# Side-chain substitutions in a nanobody against a nuclear transport factor 2 family protein

The target, a nuclear transport factor 2 family protein from Flavobacteriales: MKPYLTPLKATALALCIALFACNAPTESTLPTSSGFSPEDGPVYFGSEASVQLVKDIDAAWAAEDMEQLASFFADTCVFDWYDGNRYEGPEGFIGRIMADTLDNDWDFQWAYSVDANLDEAGDWVHAGFDVVSSKDSVEVEHAWFQEWYYIEGGKVLYWYNMKGTRPN

The starting nanobody: QVQLQESGGGLVQPGGSLRLSCAASGSTIGLKSMGWYRQAPGKQREQVATISLAGTTKYADSVKGRFTISRDNAKNTVYLQMNSLKPEDTAVYYCNAKTVVFFFRTTSSWGQGTQVTVSS

Folding the sequences together gives this model.
Amino acid sequence: MKPYLTPLKATALALCIALFACNAPTESTLPTSSGFSPEDGPVYFGSEASVQLVKDIDAAWAAEDMEQLASFFADTCVFDWYDGNRYEGPEGFIGRIMADTLDNDWDFQWAYSVDANLDEAGDWVHAGFDVVSSKDSVEVEHAWFQEWYYIEGGKVLYWYNMKGTRPN
Amino acid sequence: QVQLQESGGGLVQPGGSLRLSCAASGSTIGLKSMGWYRQAPGKQREQVATISLAGTTKYADSVKGRFTISRDNAKNTVYLQMNSLKPEDTAVYYCNAKTVVFFFRTTSSWGQGTQVTVSS
Repeated sequence: MKPYLTPLKATALALCIALFACNAPTESTLPTSSGFSPEDGPVYFGSEASVQLVKDIDAAWAAEDMEQLASFFADTCVFDWYDGNRYEGPEGFIGRIMADTLDNDWDFQWAYSVDANLDEAGDWVHAGFDVVSSKDSVEVEHAWFQEWYYIEGGKVLYWYNMKGTRPN
Repeated sequence: QVQLQESGGGLVQPGGSLRLSCAASGSTIGLKSMGWYRQAPGKQREQVATISLAGTTKYADSVKGRFTISRDNAKNTVYLQMNSLKPEDTAVYYCNAKTVVFFFRTTSSWGQGTQVTVSS
């Protein structure tokens, strides 16, 4: 059975659409922005696609699929770790992850993307994680991690993490 | 640090063509975009064309349809094919590379420039 509107109901629907358009929020022709970058320009919201890439990275990392995980990063990607060490390229990143002797279990809590320069391709994604680390099935640490990703053309070009102390 | 070596400039008649090349050497860690800028005497340096690591291009309106930027990532080399050259294209052409060096921080590296002269 196919639903359809009679001419009278179609007229009423068109009028309701027009009235809702009149009462709807005015669409902005300018990008929403706040804050400033190191170049003293405004910061804009980035794309959902960039956030989705970070979700896909998290899924590959959690699945321990190191080949897929590495595929999200450019060969030129720089990884700055919270301890002050720098790793270069996907191989350096995977090597650091695999050298970790702790069992890490995390909860991906939030992410958002920003665009620090509308004239350049690329977004920064900020992501937060609650992390429990264990050794031999004994919890040794509960920490708050934040990560920043610079994403351009569907690849990460720069990665940075921070580790926060949680209150007792 | 990225170091840039340009080549391919010279003297050409109006309507002619030139192909500029710029090879990046040294560390390419954090390298994102490369491009070409130009500066005519008495004028400010202006963007001509840029290309991202993924191949996304951007052109100045004055060169659209005449100039083509391309990139060979295996060689870390960017090219500018310049066709239908005009006297107003006469300038020193500079290669540029942009690198993400830290959180929210990008820096530029520049070549020494190559002269393009289009005689009227």

The site is mostly strand, with an aromatic patch (target W124, W148, Y150, Y158 and Y160) and an acidic group (target D119, E120 and E152). The nanobody lays CDR3 on the aromatics, CDR2 near target E152 and L157, and CDR1 along target T76, V78 and E88. Numbering is sequential along each chain and follows no antibody scheme.

All structures here are modeled, so every effect on binding is a prediction, not a measurement. Each mutant is built from the current lead and compared with it.

## F104L

In CDR3, F104 rests against target P38, V114, A116, W124 and W148. Leucine is predicted to stabilize the complex, and this mutant becomes the current lead. L104 touches target V43 and W124, while binder F103 gains target V114 and binder K98 forms a salt bridge with target E120. A smaller hydrophobe may let the loop settle differently, although backbone hydrogen bonds to target T76 and R86 are lost.

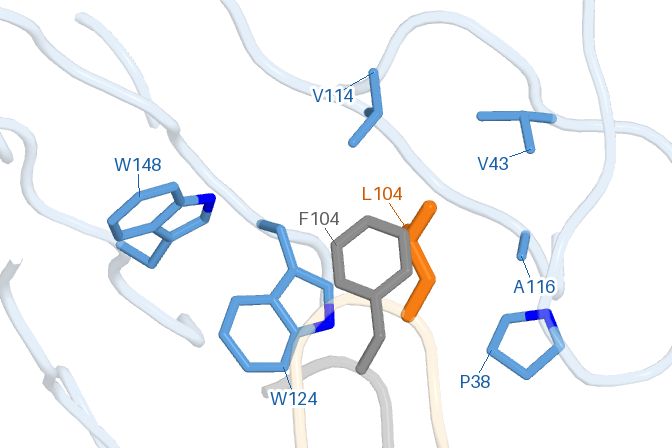
F104L, with the old side chain gray, the new one orange, and target residues including V43, W124 and W148 blue. Only one of the repeated predictions is pictured each time, with dashes for its possible hydrogen bonds; only those that persist from model to model count as bonds in the text.

## L53F and F103P

L53 in CDR2 touches target L157 and makes a backbone hydrogen bond to target E152; F103 in CDR3 contacts target V114, W124 and W148. The pair is expected to enhance affinity, and both substitutions are kept. F53 adds target A74, and P103 lies against target W148, Y158 and Y160. Proline may stiffen the loop, but this mutant cannot apportion the credit.

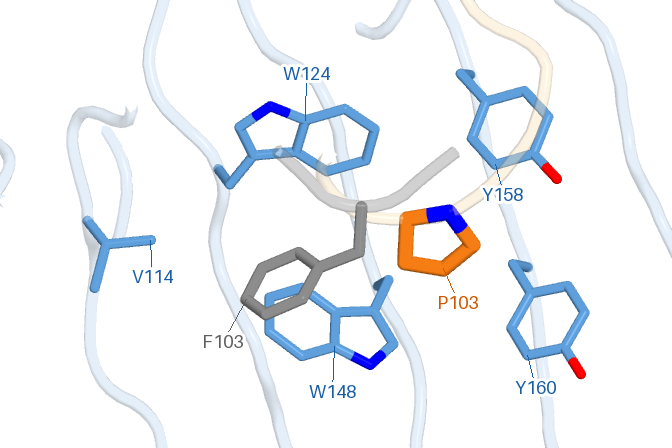
F103P among target V114, W124, W148, Y158 and Y160.

## G30M

G30 in CDR1 shares a main-chain hydrogen bond with target T76. The calculation is indifferent to methionine, so the lead stands. M30 reaches target V78, R86 and Y158, but the hydrogen bond and binder I29's packing disappear, so gains and losses plausibly cancel.

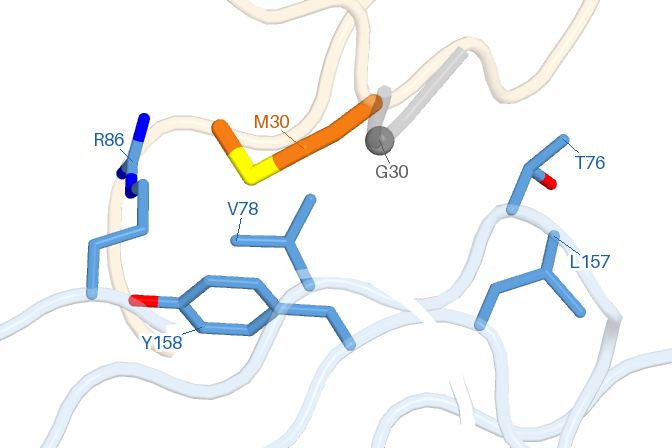
G30M with target T76, V78, R86 and Y158.

## K32L, F53Y and R105K

Binder K32 pairs with target E120 and leans on target Y150, binder F53 covers target A74 and L157, and binder R105 touches target P38. Expected affinity is about unchanged, and none is kept. L32 meets target Y150 and L157, while the other two preserve their contacts. That packing, with a new hydrogen bond from binder S33 to target E120, may offset the missing salt bridge.

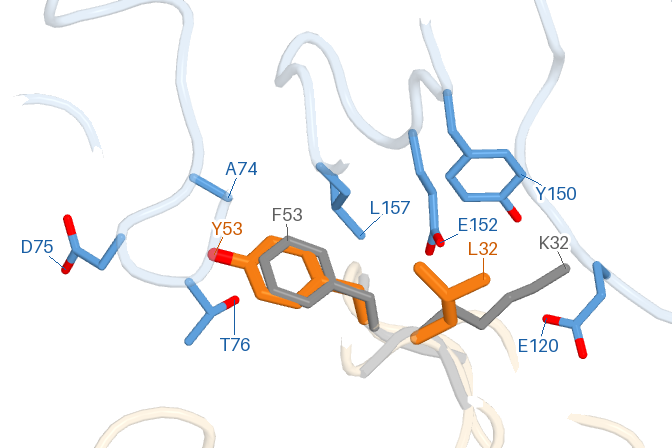
F53Y and K32L near target A74, E120, Y150 and L157.

## F53L

This reversion removes the CDR2 ring that lies on target A74 and L157. It is predicted to destabilize the complex. Leucine still reaches target L157 but not A74, and binder G30 loses its bond to target T76. Phenylalanine thus contributes in its own right, probably by covering more nonpolar surface.

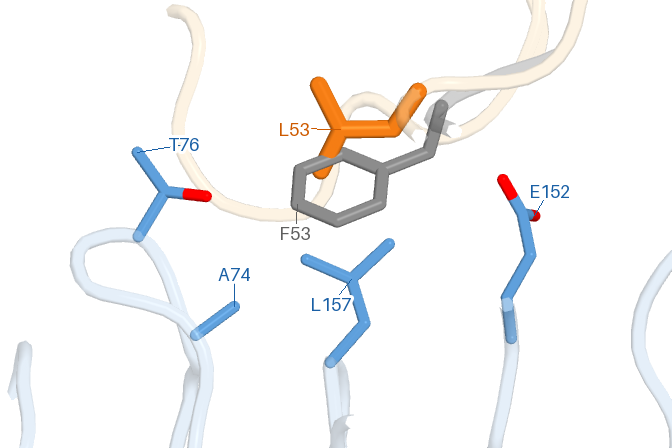
F53L beside target A74, E152 and L157.

## F53D

Aspartate now replaces the same ring over target A74 and L157. The calculation disfavors it. D53 retains only target L157, and binder A54 loses its backbone bond to target E152. A carboxylate likely sits poorly between nonpolar side chains and a glutamate.

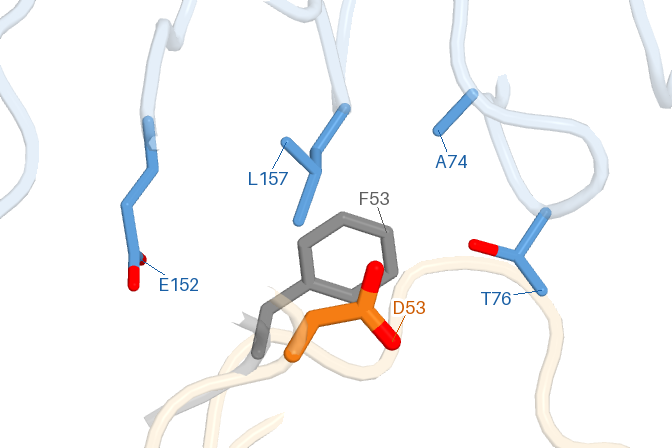
F53D beside target A74, E152 and L157.

## L104A

In the current lead, L104 nestles against target W124 and W148. Alanine is expected to reduce affinity sharply. It reaches only target W124, and binder P103 loses target W148 and Y158, suggesting that leucine's bulk also seats its neighbor.

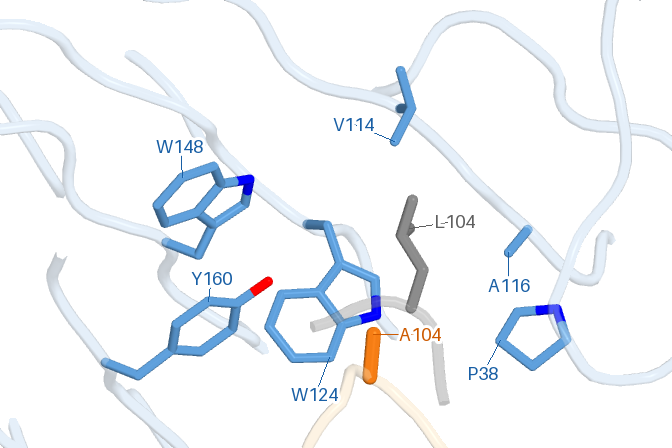
L104A with target W124, W148 and nearby residues.

## G30S

Serine adds a small polar side chain where the CDR1 backbone bonds to target T76. It is strongly disfavored by the calculation, and no reliable binding geometry emerges. Since methionine is tolerated, simple crowding is an unlikely cause, and the contacts leave the result unexplained.

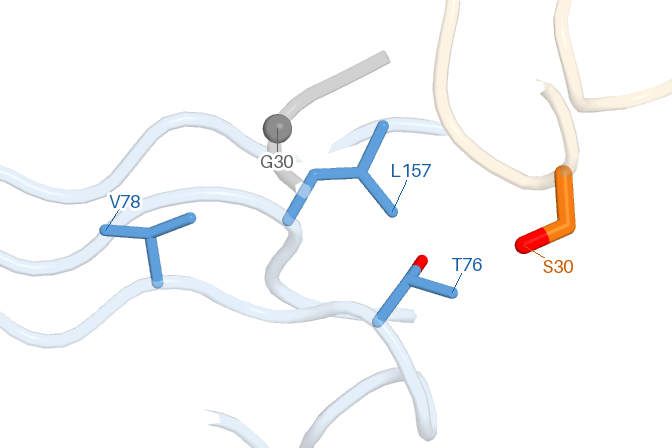
G30S overlaid on the earlier design's pose, near target T76, V78 and L157.

## T28N, F102Y and R105I

T28 in CDR1 grazes target T76; in CDR3, F102 contacts target Y160 and R105 target P38. Together the substitutions are predicted to destabilize the complex greatly. Y102 keeps its partner, but N28 has no persistent contact, I105 only brushes target P38, and binder I29 loses its packing. Disturbance of CDR1 may be responsible, though no single substitution can be blamed.

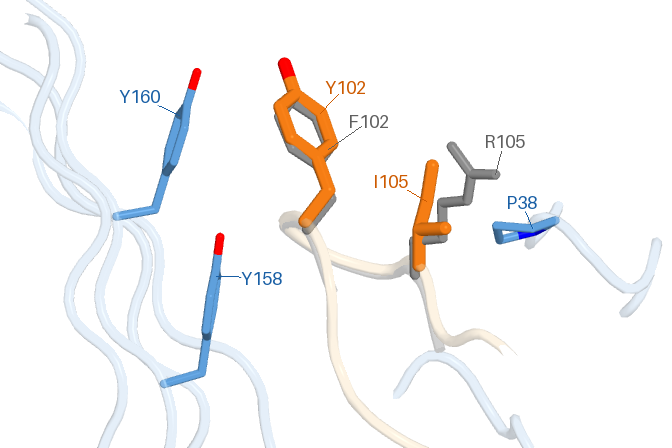
F102Y and R105I with target P38, Y158 and Y160.

## A54N and K98W

A54 in CDR2 sits against target E152 and bonds to it through the backbone, while K98 in CDR3 skims target E120. A large reduction in affinity is expected. The mutant cannot be placed reliably; either larger side chain might crowd the acidic part of the site.

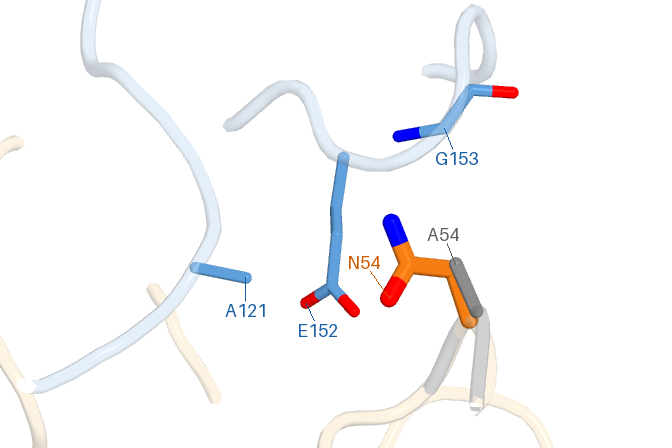
A54N overlaid on the earlier design's pose, near target A121, E152 and G153.

## A54K

Here binder A54, next to target E152, changes alone. The calculation strongly disfavors lysine. K54 contacts target G153 instead of pairing with the glutamate, and CDR1 loses contacts with target T76 and E88. Small size appears to matter more here than complementary charge.

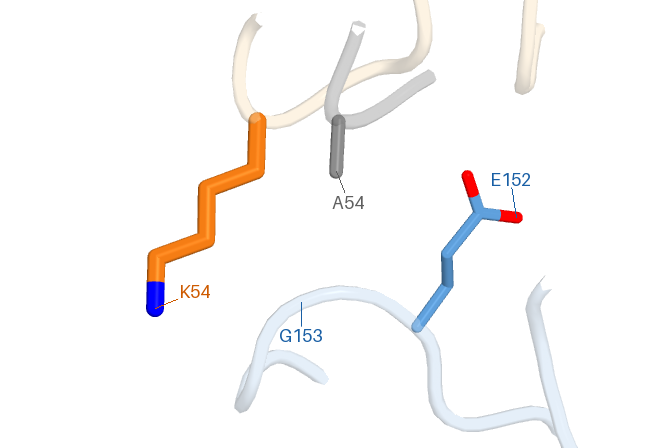
A54K beside target E152 and G153.

## F53Y and R105H

Binder F53 lies on target A74 and L157, and binder R105 on target P38. Predicted stability is essentially unchanged, and the lead stays. Both replacements preserve those contacts, and Y53 adds target K155, suggesting that either aromatic ring serves at 53.

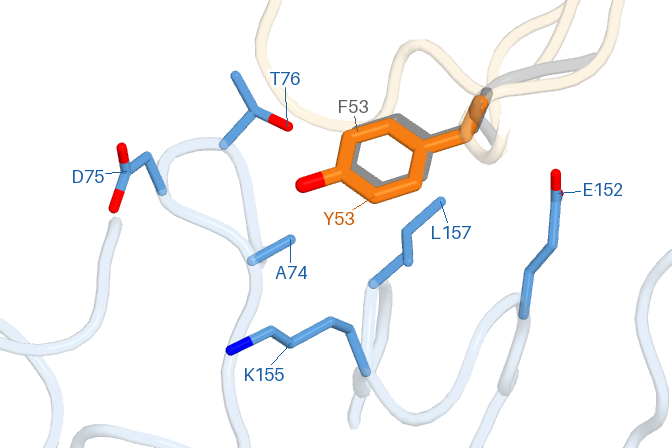
F53Y with target A74, E152, K155 and L157.

## P103E, L104E and R105M

Binder P103 and L104 together cover target W124, W148, Y158 and Y160, with binder R105 against target P38. This mutant is predicted to destabilize the complex severely and has no dependable docked structure. The cost of burying two carboxylates against aromatic rings is a likely explanation, though neither is tested alone.

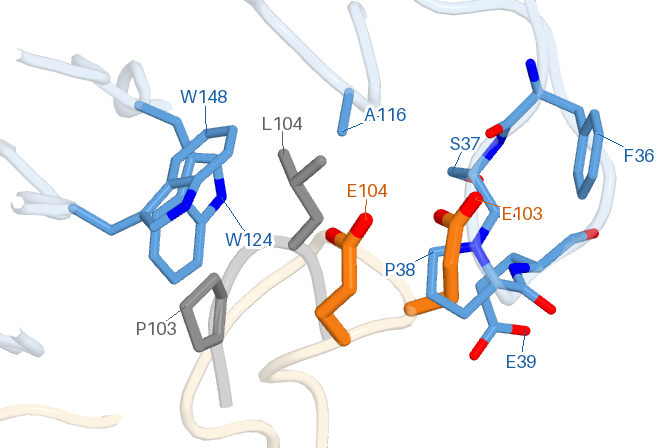
P103E and L104E overlaid on the earlier design's pose, near target P38, W124 and W148.

## S52K, T56F and R105L

In CDR2, S52 hydrogen-bonds to target E152 and T56 brushes target A121; binder R105 contacts target P38. The combination is expected to reduce affinity. F56 settles onto target A121 and L105 keeps its partner, but K52 hardly reaches the glutamate and binder K32 loses its salt bridge to target E120. The polar losses may outweigh the added packing.

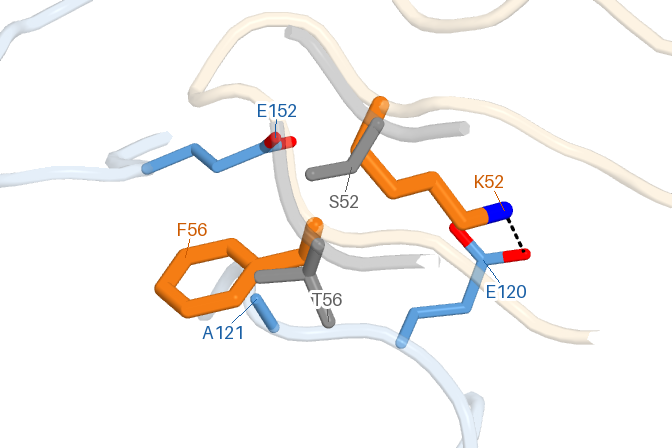
S52K and T56F with target E120, A121 and E152.

## S52G and P103R

These substitutions remove the binder hydroxyl bonded to target E152 and the proline lying on target W148, Y158 and Y160. The pair is heavily disfavored by the calculation. G52 loses the bond; R103 keeps target Y160 and makes a backbone bond to target Y158, but neighboring CDR3 residues lose target W148, Y150 and Y160. Both loops may contribute to the loss.

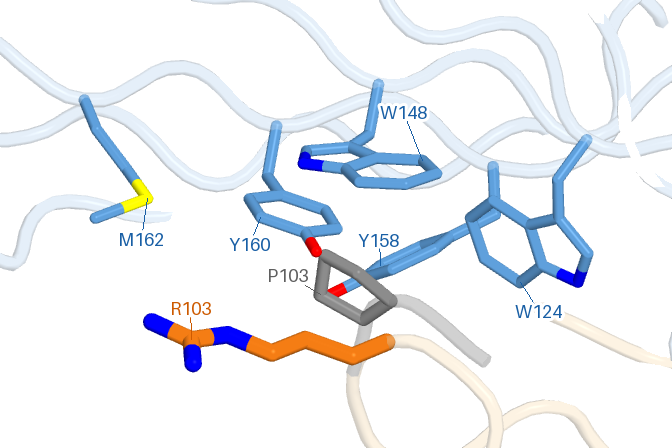
P103R among target W124, W148, Y158 and Y160.

## S52D and L104V

Binder S52 bonds to target E152, and binder L104 spans target W124 and W148. The mutant is expected to reduce affinity markedly, and its placement is uncertain. Aspartate could repel the glutamate and valine could be too short for the tryptophans, but the effects are not separated.

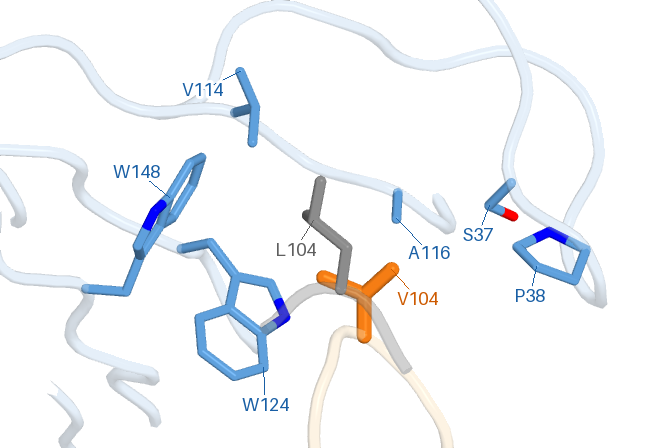
L104V with target P38, V114, W124 and W148.

## I29F

I29 in CDR1 lies across target T76, V78 and E88. Phenylalanine is favored by the calculation and joins the current lead. It touches the same residues, while binder R105 leaves target P38. A flat ring may cover this surface better, though the contacts alone do not explain the gain.

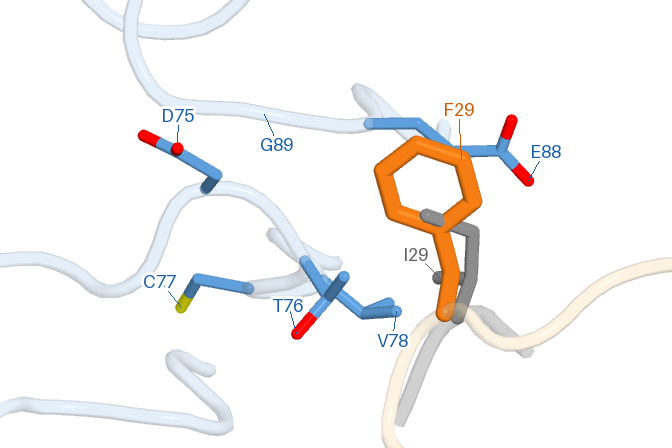
I29F against target T76, V78 and E88.

## S27N, L31I and V100I

In CDR1, S27 grazes target E88 and L31 target L157; V100 in CDR3 sits among target W124, Y150 and Y158. The three together are predicted to stabilize the complex and are carried forward. Each keeps its partners, while CDR2 adjusts: F53 gains target Y150, and T56 hydrogen-bonds to target E152 as the backbone bonds to that glutamate disappear. I100 may fill the aromatic patch more fully, but its contribution is not isolated.

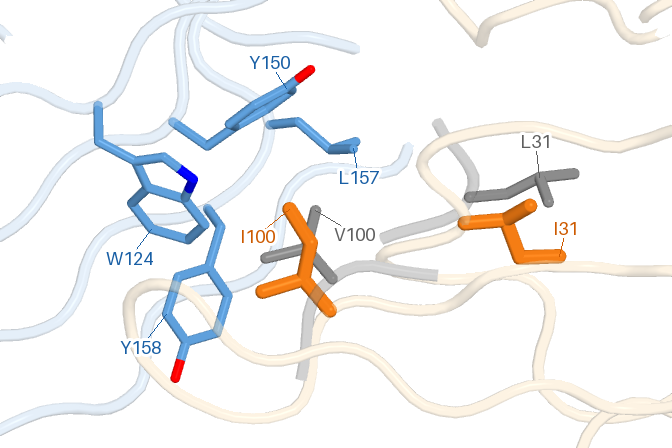
V100I and L31I with target W124, Y150, L157 and Y158.

## The final design and what the target wants

The best design combines S27N, I29F, L31I, L53F, V100I, F103P and F104L. Its interface is modeled with confidence, and it is strongly favored over the start by the calculation.

Its sequence: QVQLQESGGGLVQPGGSLRLSCAASGNTFGIKSMGWYRQAPGKQREQVATISFAGTTKYADSVKGRFTISRDNAKNTVYLQMNSLKPEDTAVYYCNAKTIVFPLRTTSSWGQGTQVTVSS

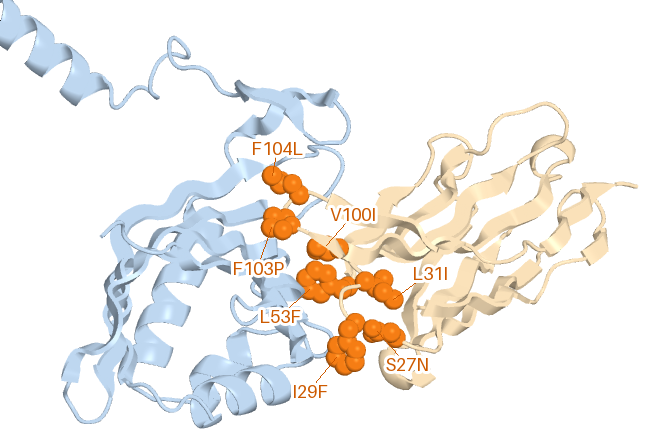
The final complex, with the target pale blue, the binder pale orange and side chains that differ from the start as orange spheres.

The predictions favor a nonpolar CDR3 on the target's aromatic patch, carried by binder I100, F102, P103 and L104. Size matters at 104, where leucine is preferred to both phenylalanine and alanine. In CDR2 they favor an aromatic ring at 53 over target A74 and L157, flanked by the small S52 and A54 at target E152. In CDR1 they favor phenylalanine at 29, with the G30 backbone bonded to target T76. Binder K32 and K98 pair with target E120, and binder K58 with target D119, although K32 appears replaceable in at least one combination.

The predictions argue against serine at binder position 30, aspartate at 53 and lysine at 54. Replacing binder S52 or putting charge at 103 or 104 also looks costly, though that evidence comes only from combined substitutions.